# A minibinder against ribosomal protein uS17

The target was small ribosomal subunit protein uS17 from Desulfurellales.

Target sequence: MSKLIKEGVVVSDKMDKTIVVEVETLIEHPKFHKYIKRRKKFKVHDEKNEARKGDRVKFIECRPISKDKHFRLLEITEKYVGLGDER

Starting binder sequence: SEEELIRKMRKLIRKLKYIAEVIIFSIEKIVEIREEIIEIIREGGGSEEARMMVMELIEQLERLFRNLKKARKVFRRVTERLLKVMRKMQ

Computed backbone of the complex, before any changes:
């Protein structure tokens, strides 16, 4: 079994049992031979509503839960703590 | 204005509770990662696969320690705000 584990930061937790996770990768620009950052967002199933905006999480591809939800939460690796009035 | 101070105090207490939960989560995770690192070394020794797995876990540990340091700072600041509100209520 070789499904890849992805890791990123939760950027939205407003939907029931669904989080949006942003993953940053480095991509080599084919023309300039330099690395640039690319950010992708994934809708990730969070059955127990455990993850919150700002948390760092690992997730994996799974059978489609809906048309646009093909990933499920594996683990929260870090809980968010911010200064001031967030959360 | 006494009602407003009580409301602000309750909000600050809820923030402290959350920060404490983050601290507890982080400590529990650090313990788990330490145990996982020891097991990987015991089973895999010095293999390249074991080294790569350990390096990923060390990176996670470093992030958790930074998060704990931040949580401690936030806890202190919220505590200071709470004490100011309590002084106003006298």
């Amino acid at each position: 079994m070789s499904k890849l584990i992805k890791e990123g930061v939760v950027v939205s937790d407003k939907m029931d049992k669904t989080i949006v996770v942003e993953v940053e990768t480095l991509i080599e620009h084919p023309k300039f031979h330099k690395y640039i950052k690319r950010r992708k967002k994934f809708k990730v199933h969070d059955e127990k509503n455990e993850a919150r905006k700002g948390d760092r999480v690992k997730f994996i591809e799974c059978r489609p839960i809906s048309k646009d939800k093909h990933f499920r939460l594996l683990e929260i690796t870090e809980k968010y703590v911010g200064l001031g009035d967030e959360r | 204005s006494e009602e407003e101070l009580i409301r602000k105090m309750r909000k600050l207490i809820r923030k402290l509770k959350y920060i404490a939960e983050v601290i507890i989560f982080s400590i529990e995770k650090i313990v788990e990662i330490r145990e996982e690192i020891i097991e990987i070394i015991r089973e895999g020794g010095g293999s390249e696969e074991a080294r790569m797995m350990v390096m990923e876990l060390i990176e996670q540990l470093e992030r958790l320690f930074r998060n704990l340091k931040k949580a401690r700072k936030v806890f202190r600041r919220v505590t200071e705000r709470l004490l100011k509100v309590m002084r106003k209520m006298q």

All structures and binding outcomes here came from computed predictions, not from measurements.

## 1. Lys8→Arg

Lys8→Arg was predicted to leave the complex about as stable as with the starting design, which remained the reference (the best design so far). Neither basic side chain, on the binder's first helix, made lasting contact with the target.

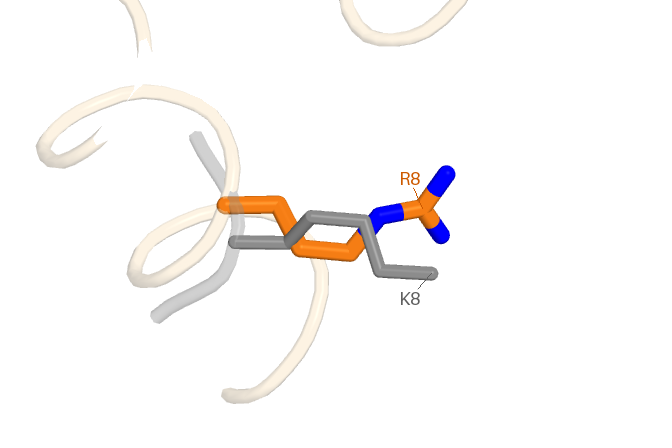
Lys8→Arg, with the old side chain gray and the new one orange; target residues, blue in these close-ups, are too distant to appear. Only one of the repeated predictions is pictured each time, with dashes for its possible hydrogen bonds; the description keeps to bonds found in a majority of the models.

## 2. Tyr18→Phe

With Tyr18→Phe, predicted binding came out weaker than for the reference. The tyrosine, on the first helix, had hydrogen-bonded to the backbone of target Tyr80. Phenylalanine lacks the hydroxyl and rested against target Arg87 instead, suggesting that the polar tip mattered.

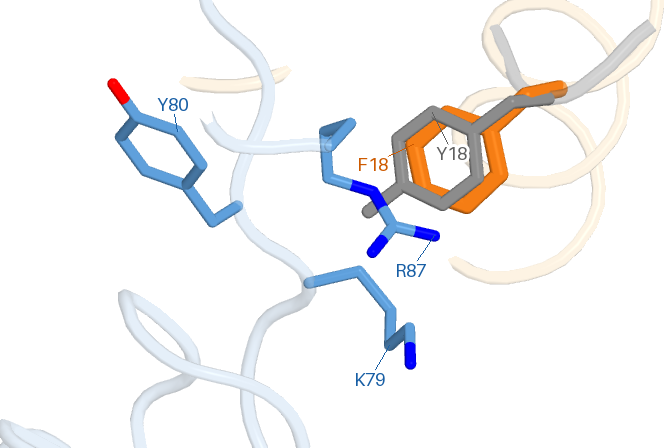
Tyr18→Phe with target Lys79, Tyr80 and Arg87.

## 3. Arg63→Tyr

Arg63→Tyr was flagged as probably far looser than the reference. On the second helix, the arginine had formed a salt bridge with target Glu7 and lain against target Arg56 despite their like charges. Tyrosine cannot supply that salt bridge, though its own contacts could not be modelled reliably.

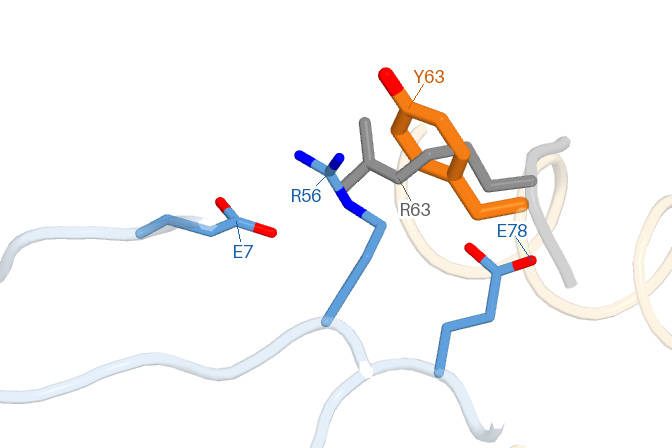
Arg63→Tyr with target Glu7, Arg56 and Glu78.

## 4. Arg63→Asp

Arg63→Asp was predicted to destabilize the complex. An acid might seem a natural partner for target Arg56, but the short aspartate only grazed target Glu78. Arginine's contacts with target Glu7 and Arg56 disappeared, probably outweighing any relief from charge repulsion.

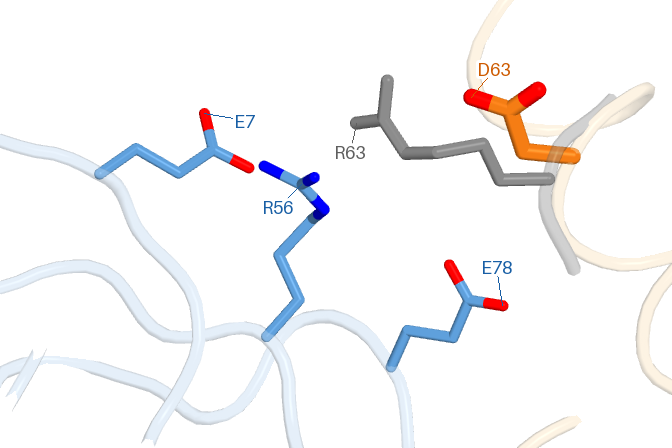
Arg63→Asp with target Glu7, Arg56 and Glu78.

## 5. Arg63→Lys

With Arg63→Lys, modelled binding was weaker than for the reference. Lysine kept the charge but found no lasting partner, and binder Phe25 lost contact with target Glu78. The site seemed to need arginine's reach and flat guanidinium group, which can both bridge to an acid and lie against another arginine.

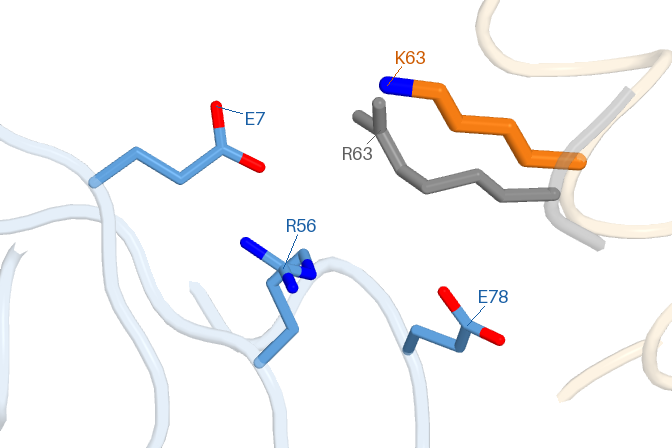
Arg63→Lys with target Glu7, Arg56 and Glu78.

## 6. Arg72→Leu

Arg72→Leu was predicted to be indistinguishable from the reference. Neither residue engaged the target from this second-helix position. Elsewhere, binder Ile19 met target Leu83, while binder Val74 left target Val81 and binder Gln60 left target Thr77, with no evident net effect.

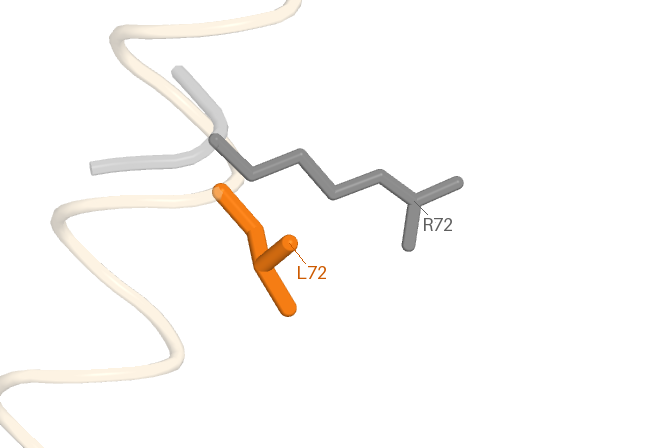
Arg72→Leu, with no target residue near enough to draw.

## 7. Lys29→Arg

Lys29→Arg destabilized the modelled complex. Both side chains formed a salt bridge from the first helix to target Glu75. Binder Gln60 lost contact with target Thr77, but that had also happened without penalty in the preceding variant, so the contacts left this result unexplained.

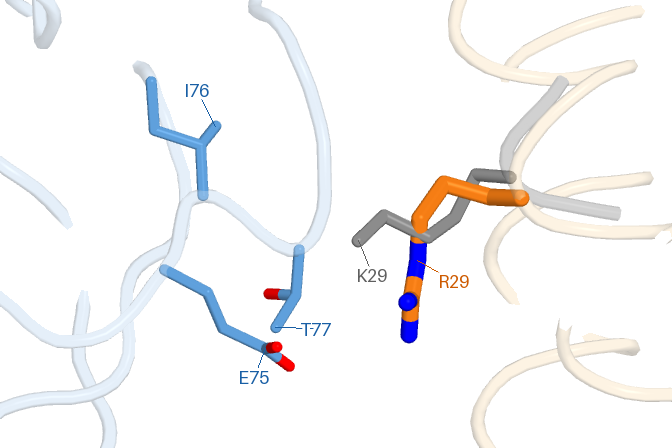
Lys29→Arg with target Glu75, Ile76 and Thr77.

## 8. Leu64→Val

With Leu64→Val, predicted binding was about equal to that of the reference. Leucine had brushed target Thr77, and valine brushed both Thr77 and Glu78. Along the same helix, binder Arg63 gained a salt bridge to target Glu78, while binder Gln60 and Asn67 lost packing contacts, changes that may have offset one another.

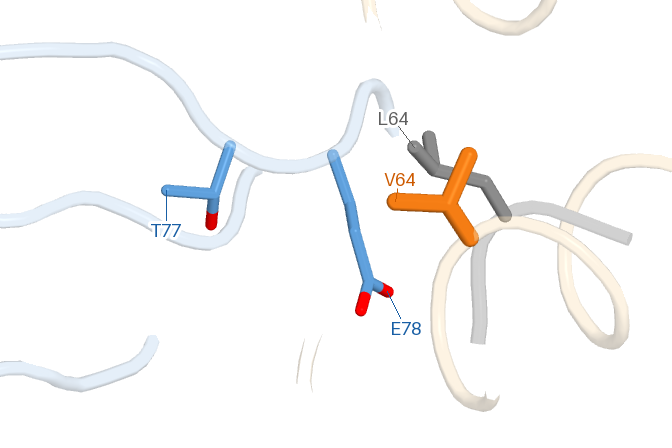
Leu64→Val with target Thr77 and Glu78.

## 9. Asn67→Arg

Asn67→Arg was predicted to bind far more tightly and became the new reference. The second-helix asparagine had rested against target Glu78 and hydrogen-bonded to the backbone of target Lys79. Arginine kept both interactions, adding a salt bridge to Glu78 and a hydrogen bond to the backbone of target Gly54. Its length and several donor groups probably let it tie together two separate stretches of the target chain.

The surroundings adjusted too. Binder Ile19 and Val22 settled against target Val81, and binder Tyr18 moved its hydrogen bond from the target's Tyr80 backbone to Lys79. Binder Arg63 gave up target Glu7 and now paired with Glu78.

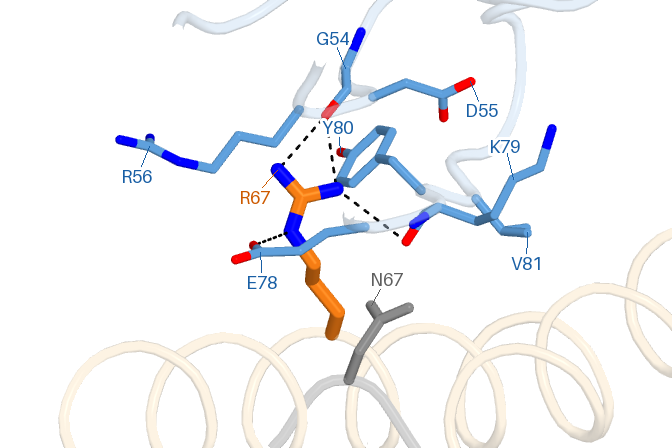
Asn67→Arg with target Gly54, Arg56, Glu78, Lys79 and Val81.

## 10. Lys11→Arg

Lys11→Arg left the predicted stability essentially unchanged, and the Arg67 design remained the reference. The first-helix lysine had no persistent partner, and arginine only skimmed target Arg87, a like-charged residue with little to offer it.

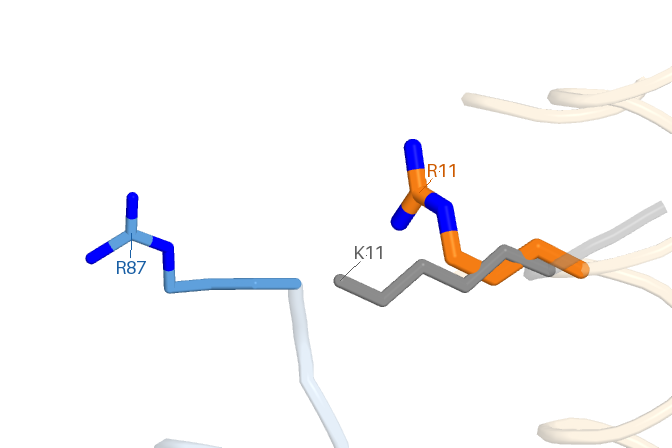
Lys11→Arg with target Arg87.

## 11. Lys73→Glu

With Lys73→Glu, computed binding roughly matched the reference. Neither residue held on to the target, which probably explains why the second helix tolerated a charge reversal here. Binder Val74 gained contact with target Gly82, while binder Tyr18 lost its hydrogen bond to target Lys79.

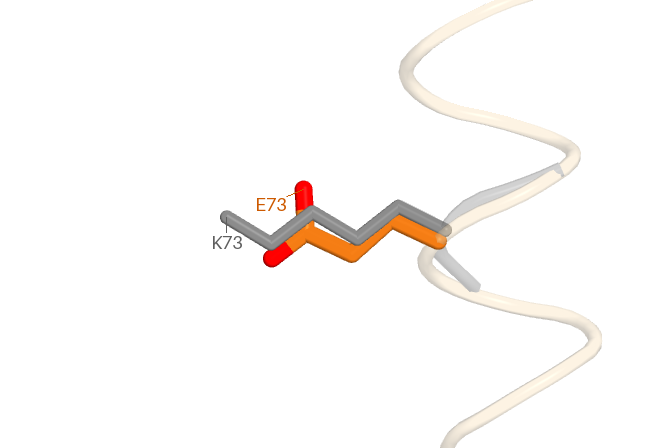
Lys73→Glu, with no target residue near enough to draw.

## 12. Arg63→Asp with Arg67 present

Arg63→Asp was flagged as probably far looser than the reference, in which Arg63 lay against target Arg56 and formed a salt bridge with target Glu78. The variant's placement was too uncertain to interpret, but aspartate would forfeit that bridge and could repel the glutamate.

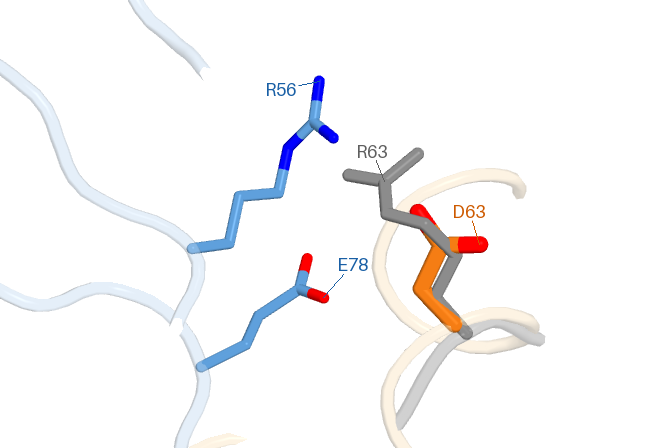
Arg63→Asp, overlaid on the reference pose, with target Arg56 and Glu78.

## 13. Val78→Met

Val78→Met was predicted to destabilize the complex severely. The second-helix valine had made no sustained target contact, and the methionine variant could not be placed reliably, so the contacts offered no explanation.

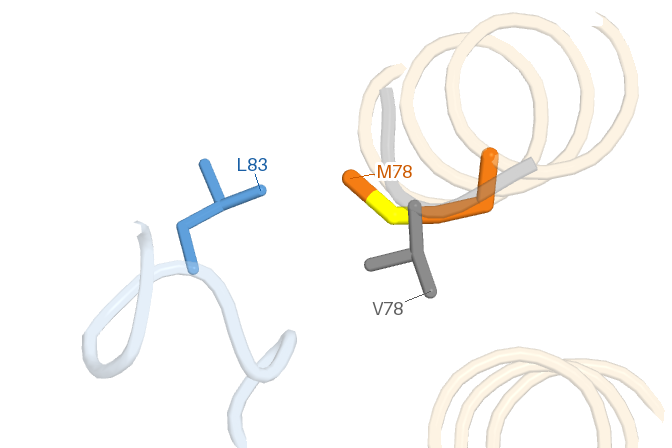
Val78→Met with target Leu83.

## 14. Arg63→Lys with Arg67 present

With Arg63→Lys, predicted binding came out far weaker than for the reference, and no dependable binding geometry emerged. As before, positive charge alone seemed unable to replace the guanidinium group, which here engaged target Arg56 and Glu78.

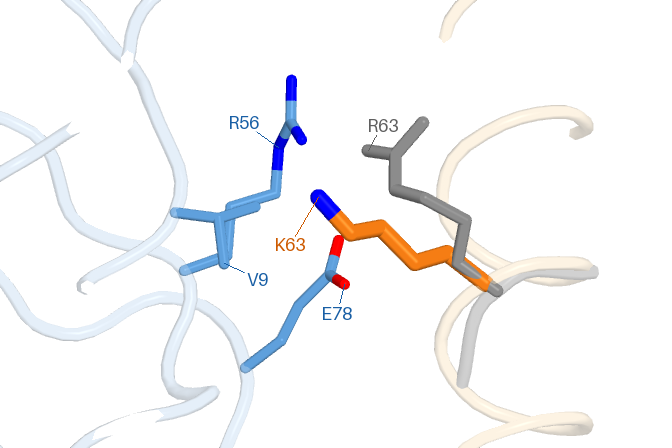
Arg63→Lys, overlaid on the reference pose, with target Val9, Arg56 and Glu78.

## 15. Arg81→Lys

Arg81→Lys was expected to bind much like the reference. The arginine, late in the second helix, had no regular partner, and lysine made only glancing contact with target Glu86 and Arg87. Binder Tyr18 also came against target Val81, without evident benefit.

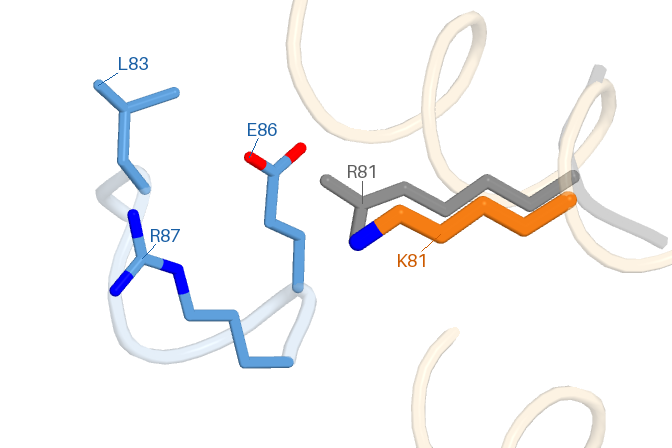
Arg81→Lys with target Leu83, Glu86 and Arg87.

## 16. Arg67→Gln

Arg67→Gln greatly destabilized the modelled complex. Glutamine kept the hydrogen bond to the target's Lys79 backbone but lost those interactions that arginine had made with target Gly54 and Glu78. Binder Tyr18 returned to the target's Tyr80 backbone, and binder Val22 left target Val81. New contacts between binder Lys70 and target Val81 did not compensate. Like asparagine, this neutral amide apparently lacked the necessary reach and charge.

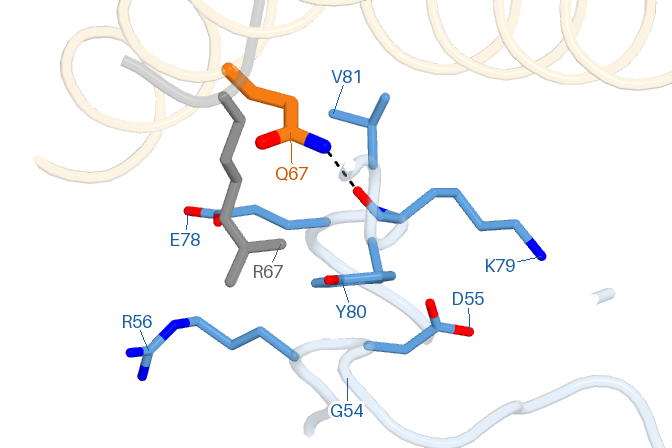
Arg67→Gln with target Gly54, Arg56, Glu78, Lys79 and Val81.

## 17. Ala50→Gly

With Ala50→Gly, predicted binding stayed level with the reference. Neither residue engaged the target from this site early in the second helix, and glycine's lower helix propensity had no apparent cost.

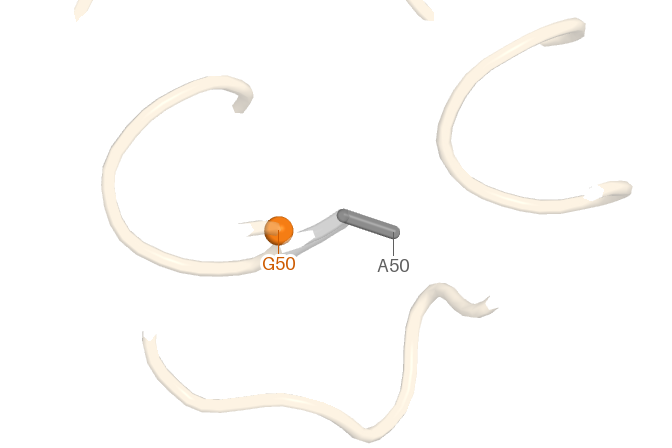
Ala50→Gly, with no target residue near enough to draw.

## 18. Ile19→Ala

Ile19→Ala was flagged as probably tighter and became the new reference. The first-helix isoleucine had pressed against target Val81, which alanine touched only lightly. However, binder Tyr18 gained contact with target Val81, binder Val22 with target Tyr80, and binder Val74 with target Gly82. Removing branched bulk may have let this target loop sit closer to both helices.

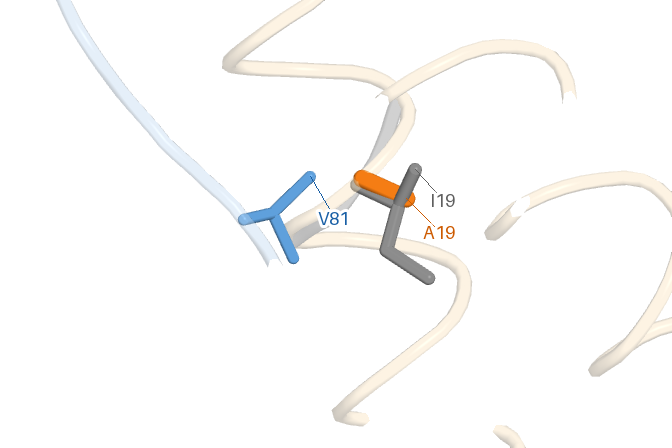
Ile19→Ala with target Val81.

## 19. Val78→Leu

Val78→Leu left the predicted stability about the same and was not retained. Unlike valine, leucine just reached target Leu83, and binder Ala19 made fuller contact with target Val81. Since leucine was tolerated, size alone seemed an unlikely explanation for the methionine result.

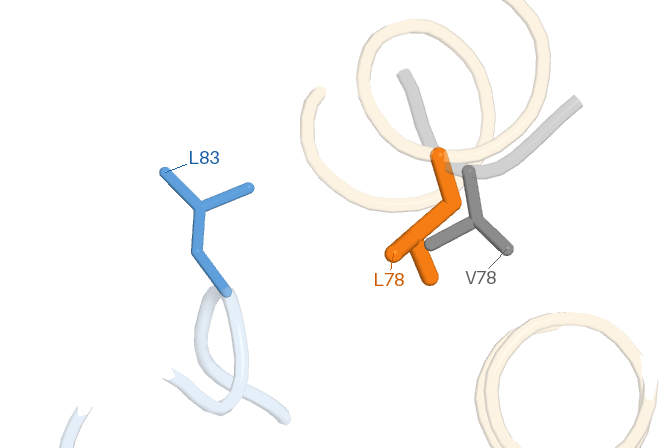
Val78→Leu with target Leu83.

## What the target favors

The best design carried Ile19→Ala + Asn67→Arg. It was predicted to bind far more strongly than the starting design, with a confidently modelled interface.

Final binder sequence: SEEELIRKMRKLIRKLKYAAEVIIFSIEKIVEIREEIIEIIREGGGSEEARMMVMELIEQLERLFRRLKKARKVFRRVTERLLKVMRKMQ

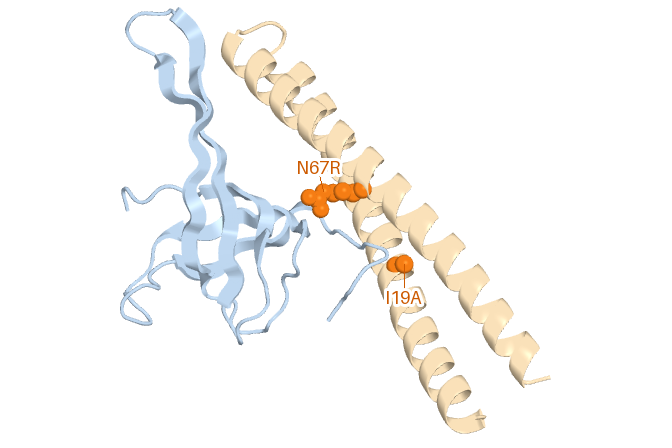
The final complex, with the target pale blue, the binder pale orange and the substituted side chains as orange spheres.

The predictions favored arginine at binder positions 63 and 67, both paired with target Glu78. Arg67 also reached the target backbone at Gly54 and Lys79, while Arg63 lay against target Arg56. On the first helix, they preferred tyrosine at 18, able to hydrogen-bond to the target, and lysine at 29, opposite target Glu75.

Around target residues 79 to 83, the models favored a snug, largely nonpolar surface, with a small alanine at binder position 19 alongside Tyr18, Val22 and Val74. Binder Phe25 covered target Thr77 to Lys79, and binder Lys15 hydrogen-bonded to the backbone of target Gly82 and Leu83. Lys15, Val22, Phe25 and Val74 were never varied, so their ideal side chains remain unknown.

The predictions argued against neutral amides at binder position 67; tyrosine, aspartate or lysine at 63; phenylalanine at 18; arginine at 29; and methionine at 78. Substitutions at 8, 11, 50, 64, 72, 73 and 81 made little difference. Where a side chain carried the interface, its shape and hydrogen-bonding groups appeared to matter enough that even a conservative substitution was best avoided.